# Substitutions in a nanobody against an archaeal N-acetyltransferase

The target was an N-acetyltransferase from Archaea, possibly a single domain of the full protein. Its site combined an N-terminal strand, neighbouring loops and exposed helical surfaces.

Target sequence: MNLNWVIGLAPKDLDPLWSQAVIDLFMTETKEKYLTSTLRSLPVEPWAANLFLVDGTGPENLQGLMWTSKLSPEIIRVVAFVIRSELQGNGWGSQCWGHFVTAAKQSGFSMVQLEVRSENTRAIEFYKRRGLEVITQIKGYYKSGLGLMMRGPI

The binder was a nanobody (VHH) of 119 residues.

Starting sequence: EVQLVESGGGVVQPGGSLRLSCAASGSISSNYLMAWYRQAPGKQRELVALITSGGYAYSADSVKGRFTISRVNAKDTVYLQMNSLRPEDTALYYCYMFQIPGSTSSHYWGQGTLVTVSS

Folding the sequences together gives this model.
């Protein structure tokens, strides 16, 4: 498998095969079940750091993705950042974050914000190593319980 | 290393048209995005339009229907066709490239080309 982060599409631009691949990835890795219409309505615009982890050009080998959206002129929000469990710990997340930071700084953002499940200790540690801190708790945001809002510099 | 050279800026009356060109040269990856950004005096630089190496093209809502980005397949040149120009389109227009040739990424800016829309 020859995996690469590639510049992908915004949710609203996915065809049915790509939409299904993303829905399956989210279900497998986050247990979030999306309808196609809900996926396509995510607040993600086309831009340089819409990133897909793939082998080749088709949806068959989608292994991860990152989508982000502008929260304010200075703050970009991570809408989704998912990598297949079997690929975690191999530097793929760090590569993606590097691509994202390069693009985000270029667009004038200085801060990143996101939400994460409190039980997802792996993700929380990943973000803490990148300088994000928990700034508040969000009850009811996730079906599984407590969510954390994290923010930090980029 | 990539270099971007813009051309096509100038002075035009409201309702007029201009076509901007950006020629890219150097070590260009098959995995890239090219874009036009603009910056008016006292404002932040904003995305105008983008095109990916796969051929997906997008224009920002503020210019949708008036500006179209395109690419010539045989050249690493992108164009911005600007129609129905308005005074608020007056800005310095920058060509931009973001590419991911491998495990790292890089970005490049042109020097900018000035577009002035006034009577």
């Amino acid at each position: 498998m020859n995996l690469n982060w590639v510049i992908g599409l915004a949710p609203k631009d996915l065809d049915p095969l790509w939409s299904q691949a993303v829905i399956d990835l989210f279900m497998t890795e986050t247990k979030e079940k999306y309808l196609t219409s809900t996926l396509r309505s995510l607040p993600v615009e086309p831009w340089a750091a819409n990133l897909f982890l793939v082998d080749g050009t088709g949806p068959e080998n989608l292994q991860g993705l990152m989508w982000t959206s502008k929260l304010s002129p200075e703050i970009i929000r991570v809408v989704a950042f998912v990598i297949r469990s079997e690929l975690q710990g191999n530097g793929w997340g760090s590569q993606c974050w590097g691509h994202f930071v390069t693009a985000a700084k270029q667009s004038g953002f200085s801060m990143v914000q996101l939400e994460v499940r409190s039980e997802n200790t792996r993700a929380i540690e990943f973000y803490k190593r990148r300088g994000l801190e928990v700034i508040t708790q969000i009850k009811g945001y996730y079906k599984s319980g407590l969510g954390l809002m994290m923010r930090g510099p980029i | 290393e990539v270099q971007l050279v813009e051309s096509g800026g100038g002075v035009v009356q409201p309702g007029g048209s201009l076509r901007l060109s950006c020629a890219a040269s150097g070590s260009i990856s098959s995995n890239y995005l090219m874009a036009w950004y603009r910056q008016a005096p006292g404002k932040q630089r904003e995305l105008v339009a983008l095109i990916t190496s796969g051929g997906y093209a997008y224009s920002a809502d503020s210019v949708k229907g008036r500006f179209t980005i395109s690419r010539v397949n045989a050249k690493d040149t992108v164009y911005l066709q600007m129609n129905s120009l308005r005074p608020e389109d007056t800005a310095l227009y920058y060509c931009y490239m973001f590419q991911i040739p491998g495990s790292t990424s890089s970005h490049y800016w042109g020097q900018g080309t000035l577009v002035t829309v006034s009577s």

All structures and changes in binding were computed, not measured. Numbering is sequential along each chain rather than by an antibody scheme, and residues belong to the binder unless marked as the target's. Each candidate was made from the best design so far, called the reference, and compared with it.

## The CDR loops against the target's strand, loops and helices

The first candidate carried I100L in CDR3, where isoleucine had rested against target H99. With I100L applied, binding was predicted to weaken sharply. Leucine kept that contact and reached target V6, and S105 gained a hydrogen bond to target T102. However, N31 and F98 both lost their contacts with target I7, and K64 came close to the like charge of target K12. The different branching may have shifted the binder along the strand.

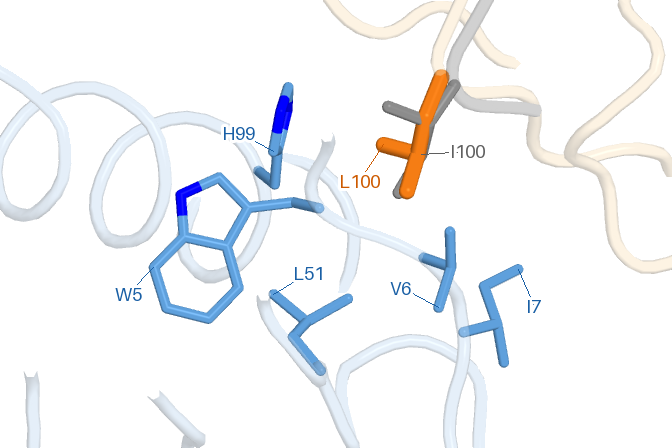
I100L, with the old side chain in gray, the new one in orange and target residues including V6, I7 and H99 in blue. These views use one predicted model apiece and draw its polar contacts as dashes; some don't hold up in repeat predictions, and the text doesn't count them.

Y58S/I100K replaced a CDR2 tyrosine lying against target P46 and the isoleucine at target H99. The predicted outcome for engagement of the target was a large loss. No reliable binding arrangement emerged. Removing nonpolar contact in either loop could have been responsible.

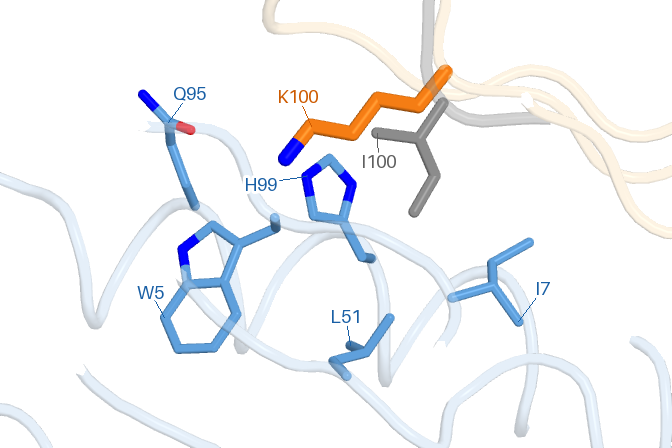
I100K laid onto the reference pose, with target W5, I7, Q95 and H99.

L33A/Y58L altered the CDR1 leucine that touched target I7 and A48, together with the tyrosine at target P46. Modelled binding went down steeply, and the binder could not be placed with confidence. Alanine was probably too short to cover the hydrophobic patch, though its effect could not be separated from that of Y58L.

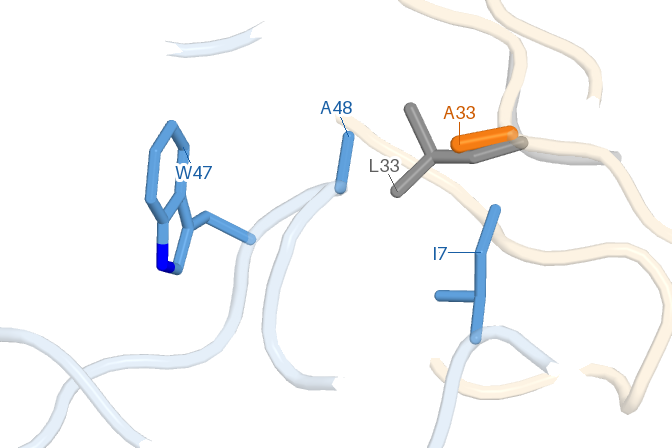
L33A beside target I7, W47 and A48.

Y56D/S103V changed a CDR2 tyrosine that contacted target L9, D13 and P46, with a hydrogen bond to that aspartate, and a CDR3 serine against target Q95. Binding-wise, the candidate was predicted to be severely impaired. Its pose was uncertain. Repulsion between the new carboxylate and target D13 was one possible cause, but valine may also have contributed.

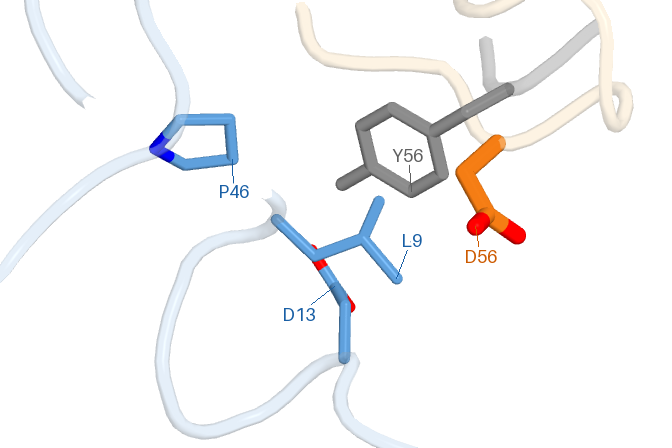
Y56D beside target L9, D13 and P46.

G54S/P101S involved positions in CDR2 and CDR3 that had no lasting contact with the target. The predicted affinity exceeded that of the reference, and both substitutions were carried forward. Neither serine engaged the target steadily. Elsewhere, S105 gained a hydrogen bond to target T102, H107 left that threonine, and framework W109 lost its hydrogen bond to target Q106. These contacts did not explain the gain, which may have reflected altered loop conformations.

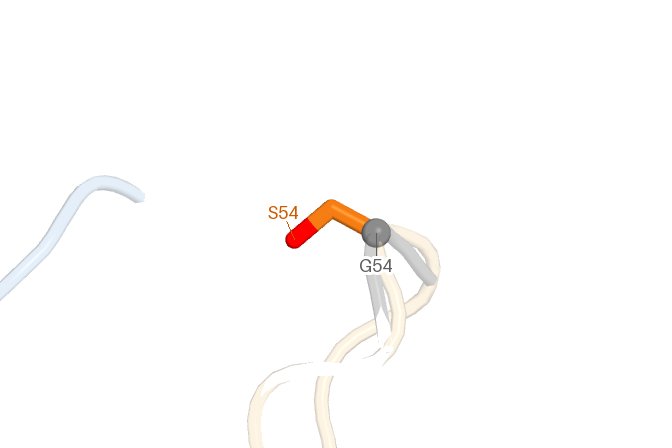
G54S, with no target residue near enough to be drawn.

## CDR3 along the target helix

I100R/S103A replaced the side chains resting on target H99 and Q95, respectively. With this pair applied, binding was expected to weaken greatly. No dependable pose was found. Every candidate that replaced I100 had now fared badly, suggesting a preference for its compact, branched shape, although only I100L had been tested alone.

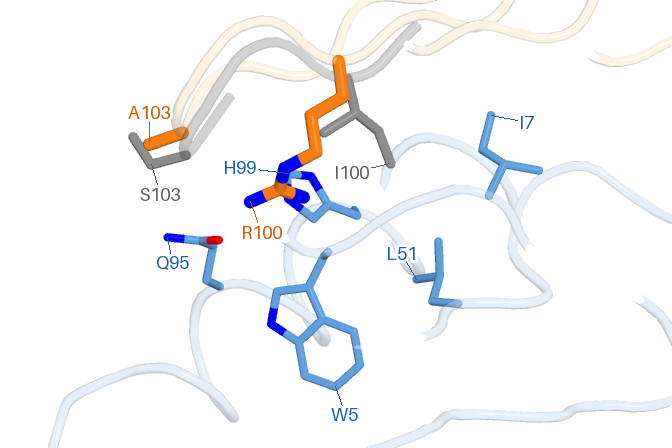
I100R/S103A laid onto the reference pose, with target I7, L51, Q95 and H99.

Y56N/F98L changed the tyrosine at target L9 and D13 and a phenylalanine that spanned target I7, A48, H99, T102 and A103. The computed outcome for engagement was a heavy loss. N56 only grazed its former partners, while L98 retained just target A48 and A103. L50 picked up target W47, but S105 no longer lay against target H99. Both smaller side chains covered less of the site, so either could have contributed.

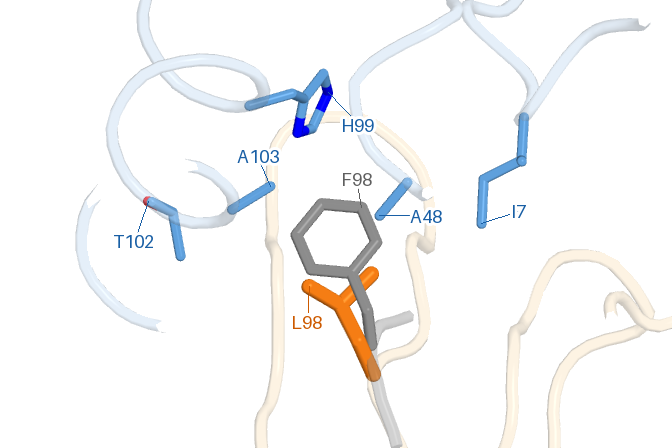
F98L among target I7, A48, H99, T102 and A103.

T52S/G102F altered two marginal contacts: T52 had brushed target I7, and G102 had skirted target Q95 and H99. Predicted binding fell a long way. S52 made no consistent contact, and the added ring of F102 still scarcely met the helix. Losing the threonine methyl or the backbone freedom of glycine might have mattered, but the contacts gave no clear answer.

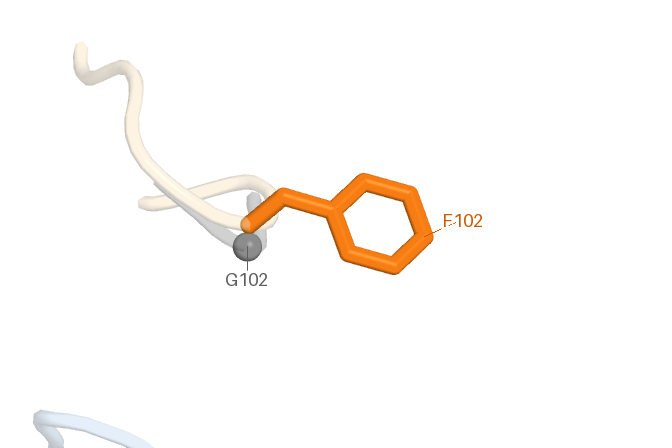
G102F, with no target residue within drawing distance.

S105T/S106N changed a serine that lay against target H99 and hydrogen-bonded to target H99 and T102, plus a neighbour that lightly touched the same threonine. In binding terms, the modelled candidate was strongly impaired. T105 preserved the histidine contacts but pressed against target T102 without a hydrogen bond, and N106 had no stable partner. The extra methyl may have crowded the helix, though the contact changes were modest for so large a loss.

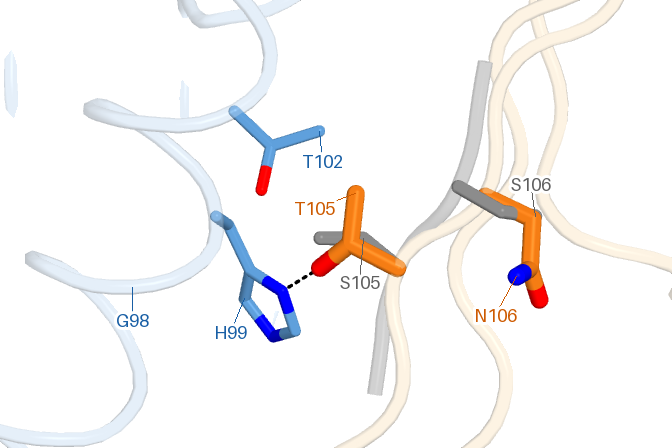
S105T/S106N beside target G98, H99 and T102.

Y96R replaced a CDR3 tyrosine that leaned on target Q106. The predicted affinity trailed that of the reference. Arginine formed a hydrogen bond to target S107 instead, while S105 lost its bond to target T102 and W109 lost its packing against target Q106. A flexible, charged chain seemed to support this edge less well than an aromatic ring.

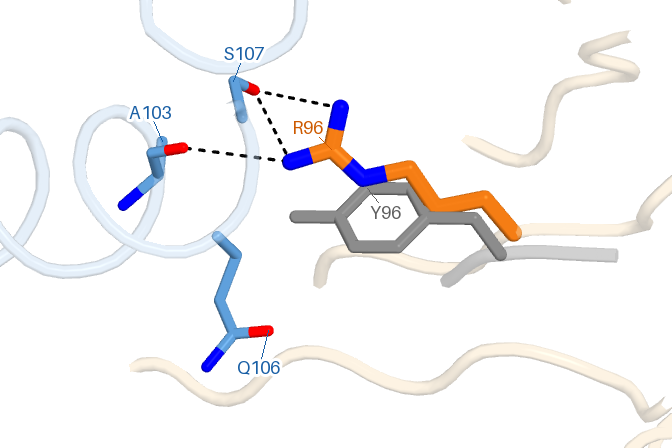
Y96R beside target A103, Q106 and S107.

## CDR2 beside target P46

Y58K replaced the tyrosine whose ring lay against target P46. With Y58K applied, binding was predicted to strengthen, and this candidate became the reference. Lysine kept the proline contact and also lay against target D13, forming a salt bridge with it. T52 settled against target I7, and Y56 gained a hydrogen bond to the backbone of target A10. The lysine's methylene groups probably stood in for the ring while its charged tip paired with the aspartate. Serine and leucine, tried here earlier alongside other substitutions, could not have offered that pairing.

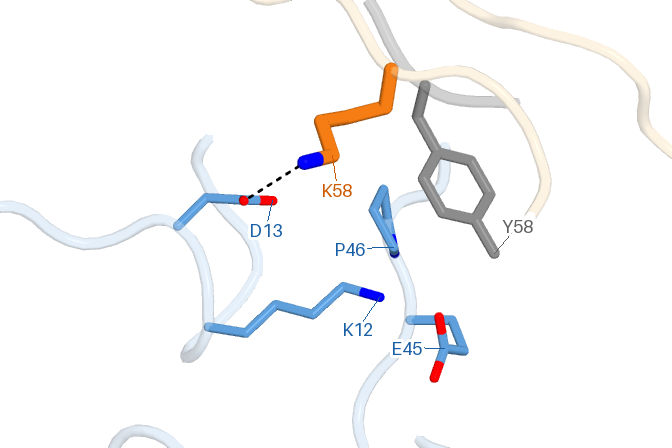
Y58K beside target K12, D13, E45 and P46.

## The CDR3 tip and the aromatic side chains

T104L/S105L changed a threonine that grazed target H99 and the serine hydrogen-bonded to target H99 and T102. The predicted outcome for engagement was a large loss, with no trustworthy pose. Leucine side chains could not supply those hydrogen bonds and may have been too bulky. Together with S105T/S106N, this suggested limited room at position 105, though neither candidate isolated it.

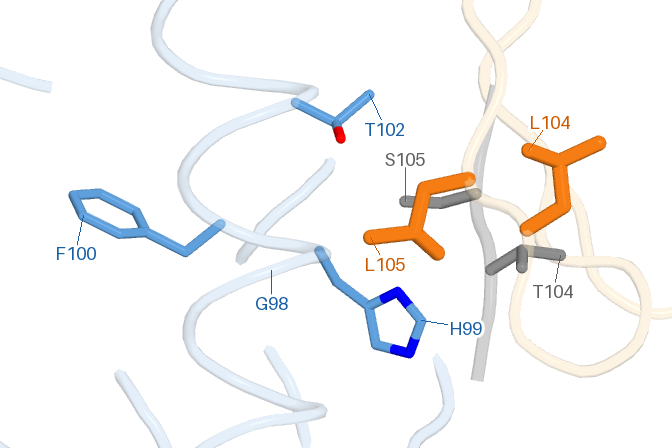
T104L/S105L laid onto the reference pose, with target G98, H99, F100 and T102.

Y96W/G102T altered the tyrosine at target Q106 and a glycine whose backbone now hydrogen-bonded to target H99. Computed binding dropped sharply, and the binder's placement was unresolved. Threonine may have distorted the turn, or tryptophan may have overfilled its space. Both candidates that replaced G102 had fared poorly, each with a second substitution.

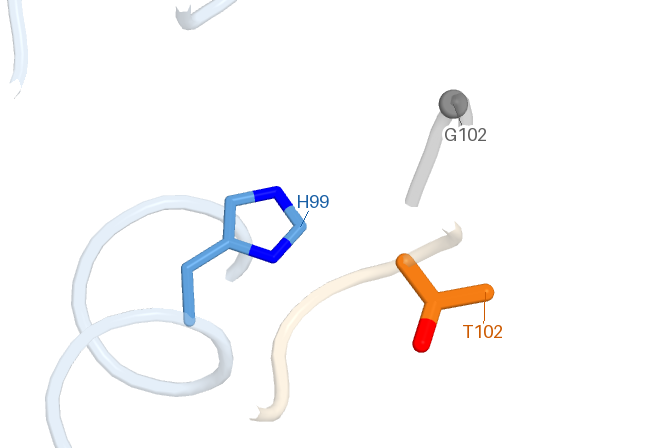
G102T laid onto the reference pose, with target H99.

Y96F/F98N removed the hydroxyl from the ring at target Q106 and replaced the phenylalanine bridging target I7, A48 and the helix around H99. Binding-wise, this candidate was predicted to be greatly impaired. No convincing complex emerged. A small polar amide seemed poorly suited to that largely nonpolar centre, but the pair alone could not establish the cause.

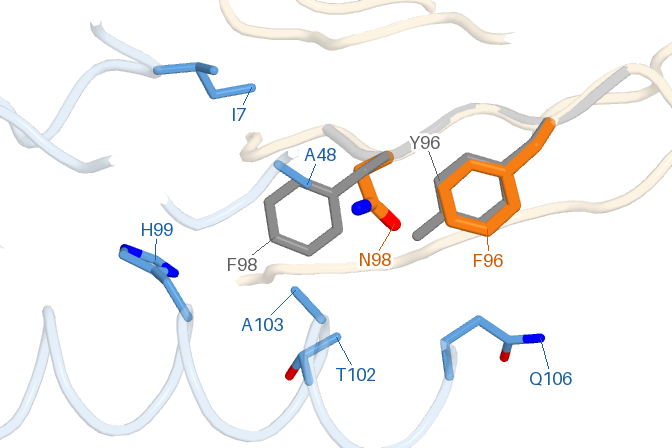
Y96F/F98N laid onto the reference pose, with target I7, A48, H99 and Q106.

Y96F was then tried alone, at the tyrosine contacting target Q106. The predicted affinity roughly equalled that of the reference, which kept its tyrosine. F96 still met target Q106, although F98 lost contact with target I7. The hydroxyl appeared dispensable, pointing to F98N as the main liability in the preceding pair.

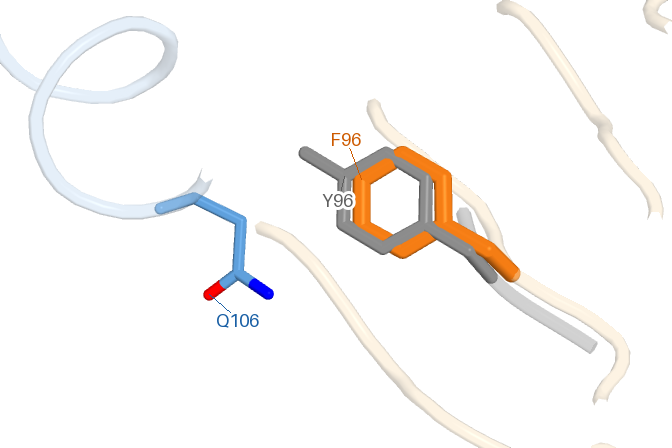
Y96F beside target Q106.

Y56E/H107D introduced acidic side chains at opposite ends of the site. Y56 had contacted target L9, D13 and P46, with hydrogen bonds to target D13 and the target A10 backbone. H107 had packed against and hydrogen-bonded to target Q106. With both substitutions applied, binding was expected to weaken. E56 touched only target L9, and D107 met target Q106 without a hydrogen bond. Framework Q44 reached target P73, but T52, Y96 and G102 lost their respective contacts with target I7, Q106 and H99. Negative charge near target D13 was again a plausible penalty, though not an isolated one.

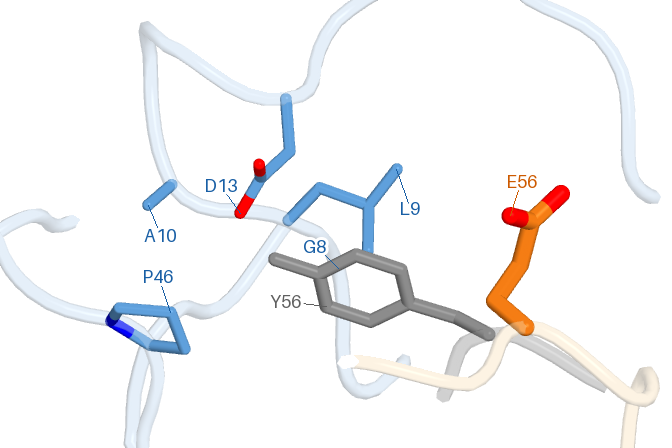
Y56E beside target L9, A10, D13 and P46.

F98L, this time alone, replaced the ring that touched target I7, A48, H99, T102 and A103. The modelled outcome for engagement was a large loss, and no pose could be assigned reliably. Hydrophobicity by itself appeared insufficient here. The breadth of the phenyl ring was probably needed to reach strand, loop and helix together.

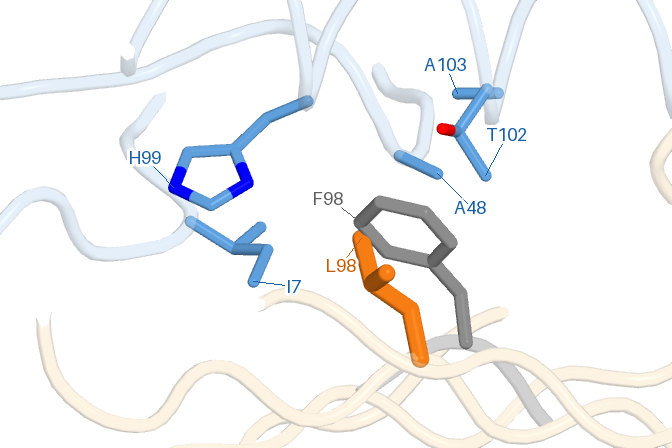
F98L with target I7, A48, H99, T102 and A103.

Y56H/H107A revisited the tyrosine at target L9, A10, D13 and P46 and the histidine hydrogen-bonded to target Q106. Predicted binding went up, and both substitutions entered the reference. H56 retained only target L9, while A107 rested against target Q106. Q44 reached target P73 and hydrogen-bonded to target K70, and Y96 moved from target Q106 to target A48. T52 lost its packing against target I7, and S105 its bond to target T102.

The direct contacts at positions 56 and 107 matched those of Y56E/H107D, so they did not explain the opposite outcomes. This pair may have benefited from avoiding added negative charge, keeping the G102 backbone bond and gaining the framework hydrogen bond. Neither substitution could be credited alone.

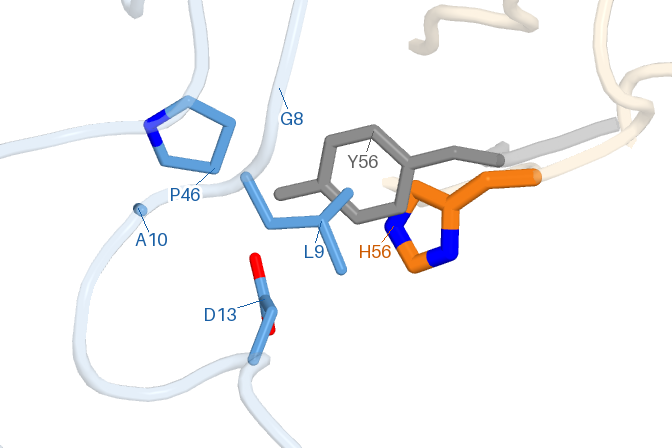
Y56H beside target L9, A10, D13 and P46.

## The interface as a whole

The best design overall was G54S/Y56H/Y58K/P101S/H107A. It was predicted to bind far better than the starting nanobody, with a confidently modelled interface.

Final sequence: EVQLVESGGGVVQPGGSLRLSCAASGSISSNYLMAWYRQAPGKQRELVALITSSGHAKSADSVKGRFTISRVNAKDTVYLQMNSLRPEDTALYYCYMFQISGSTSSAYWGQGTLVTVSS

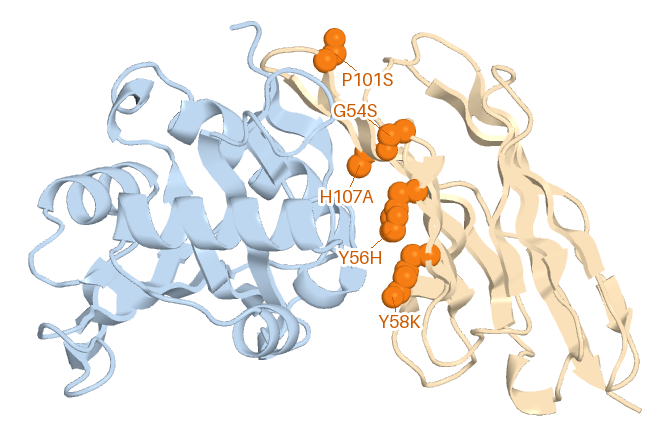
The final complex, with the target in pale blue, the binder in pale orange and the side chains changed from the start as orange spheres.

The predictions favored a closely fitted hydrophobic centre: phenylalanine at 98 between target I7, A48 and the helix, isoleucine at 100 against target H99, and probably leucine at 33. Around it, N31 hydrogen-bonded to the target strand's backbone, while the small G102 and S105 engaged target H99. In CDR2, they favored lysine at 58, which combined packing against target P46 with a salt bridge to target D13.

The edges allowed more variation. Position 96 accepted tyrosine or phenylalanine, histidine at 56 was favored together with alanine at 107, and serines at 54 and 101 helped as a pair without steady target contact. The predictions argued against leucine at 98 or 100, a polar side chain at 98 and arginine at 96. Less certainly, because the evidence came from paired substitutions, they also disfavored positive charge at 100, acidic residues at 56 near target D13, and added bulk at 102 or 105.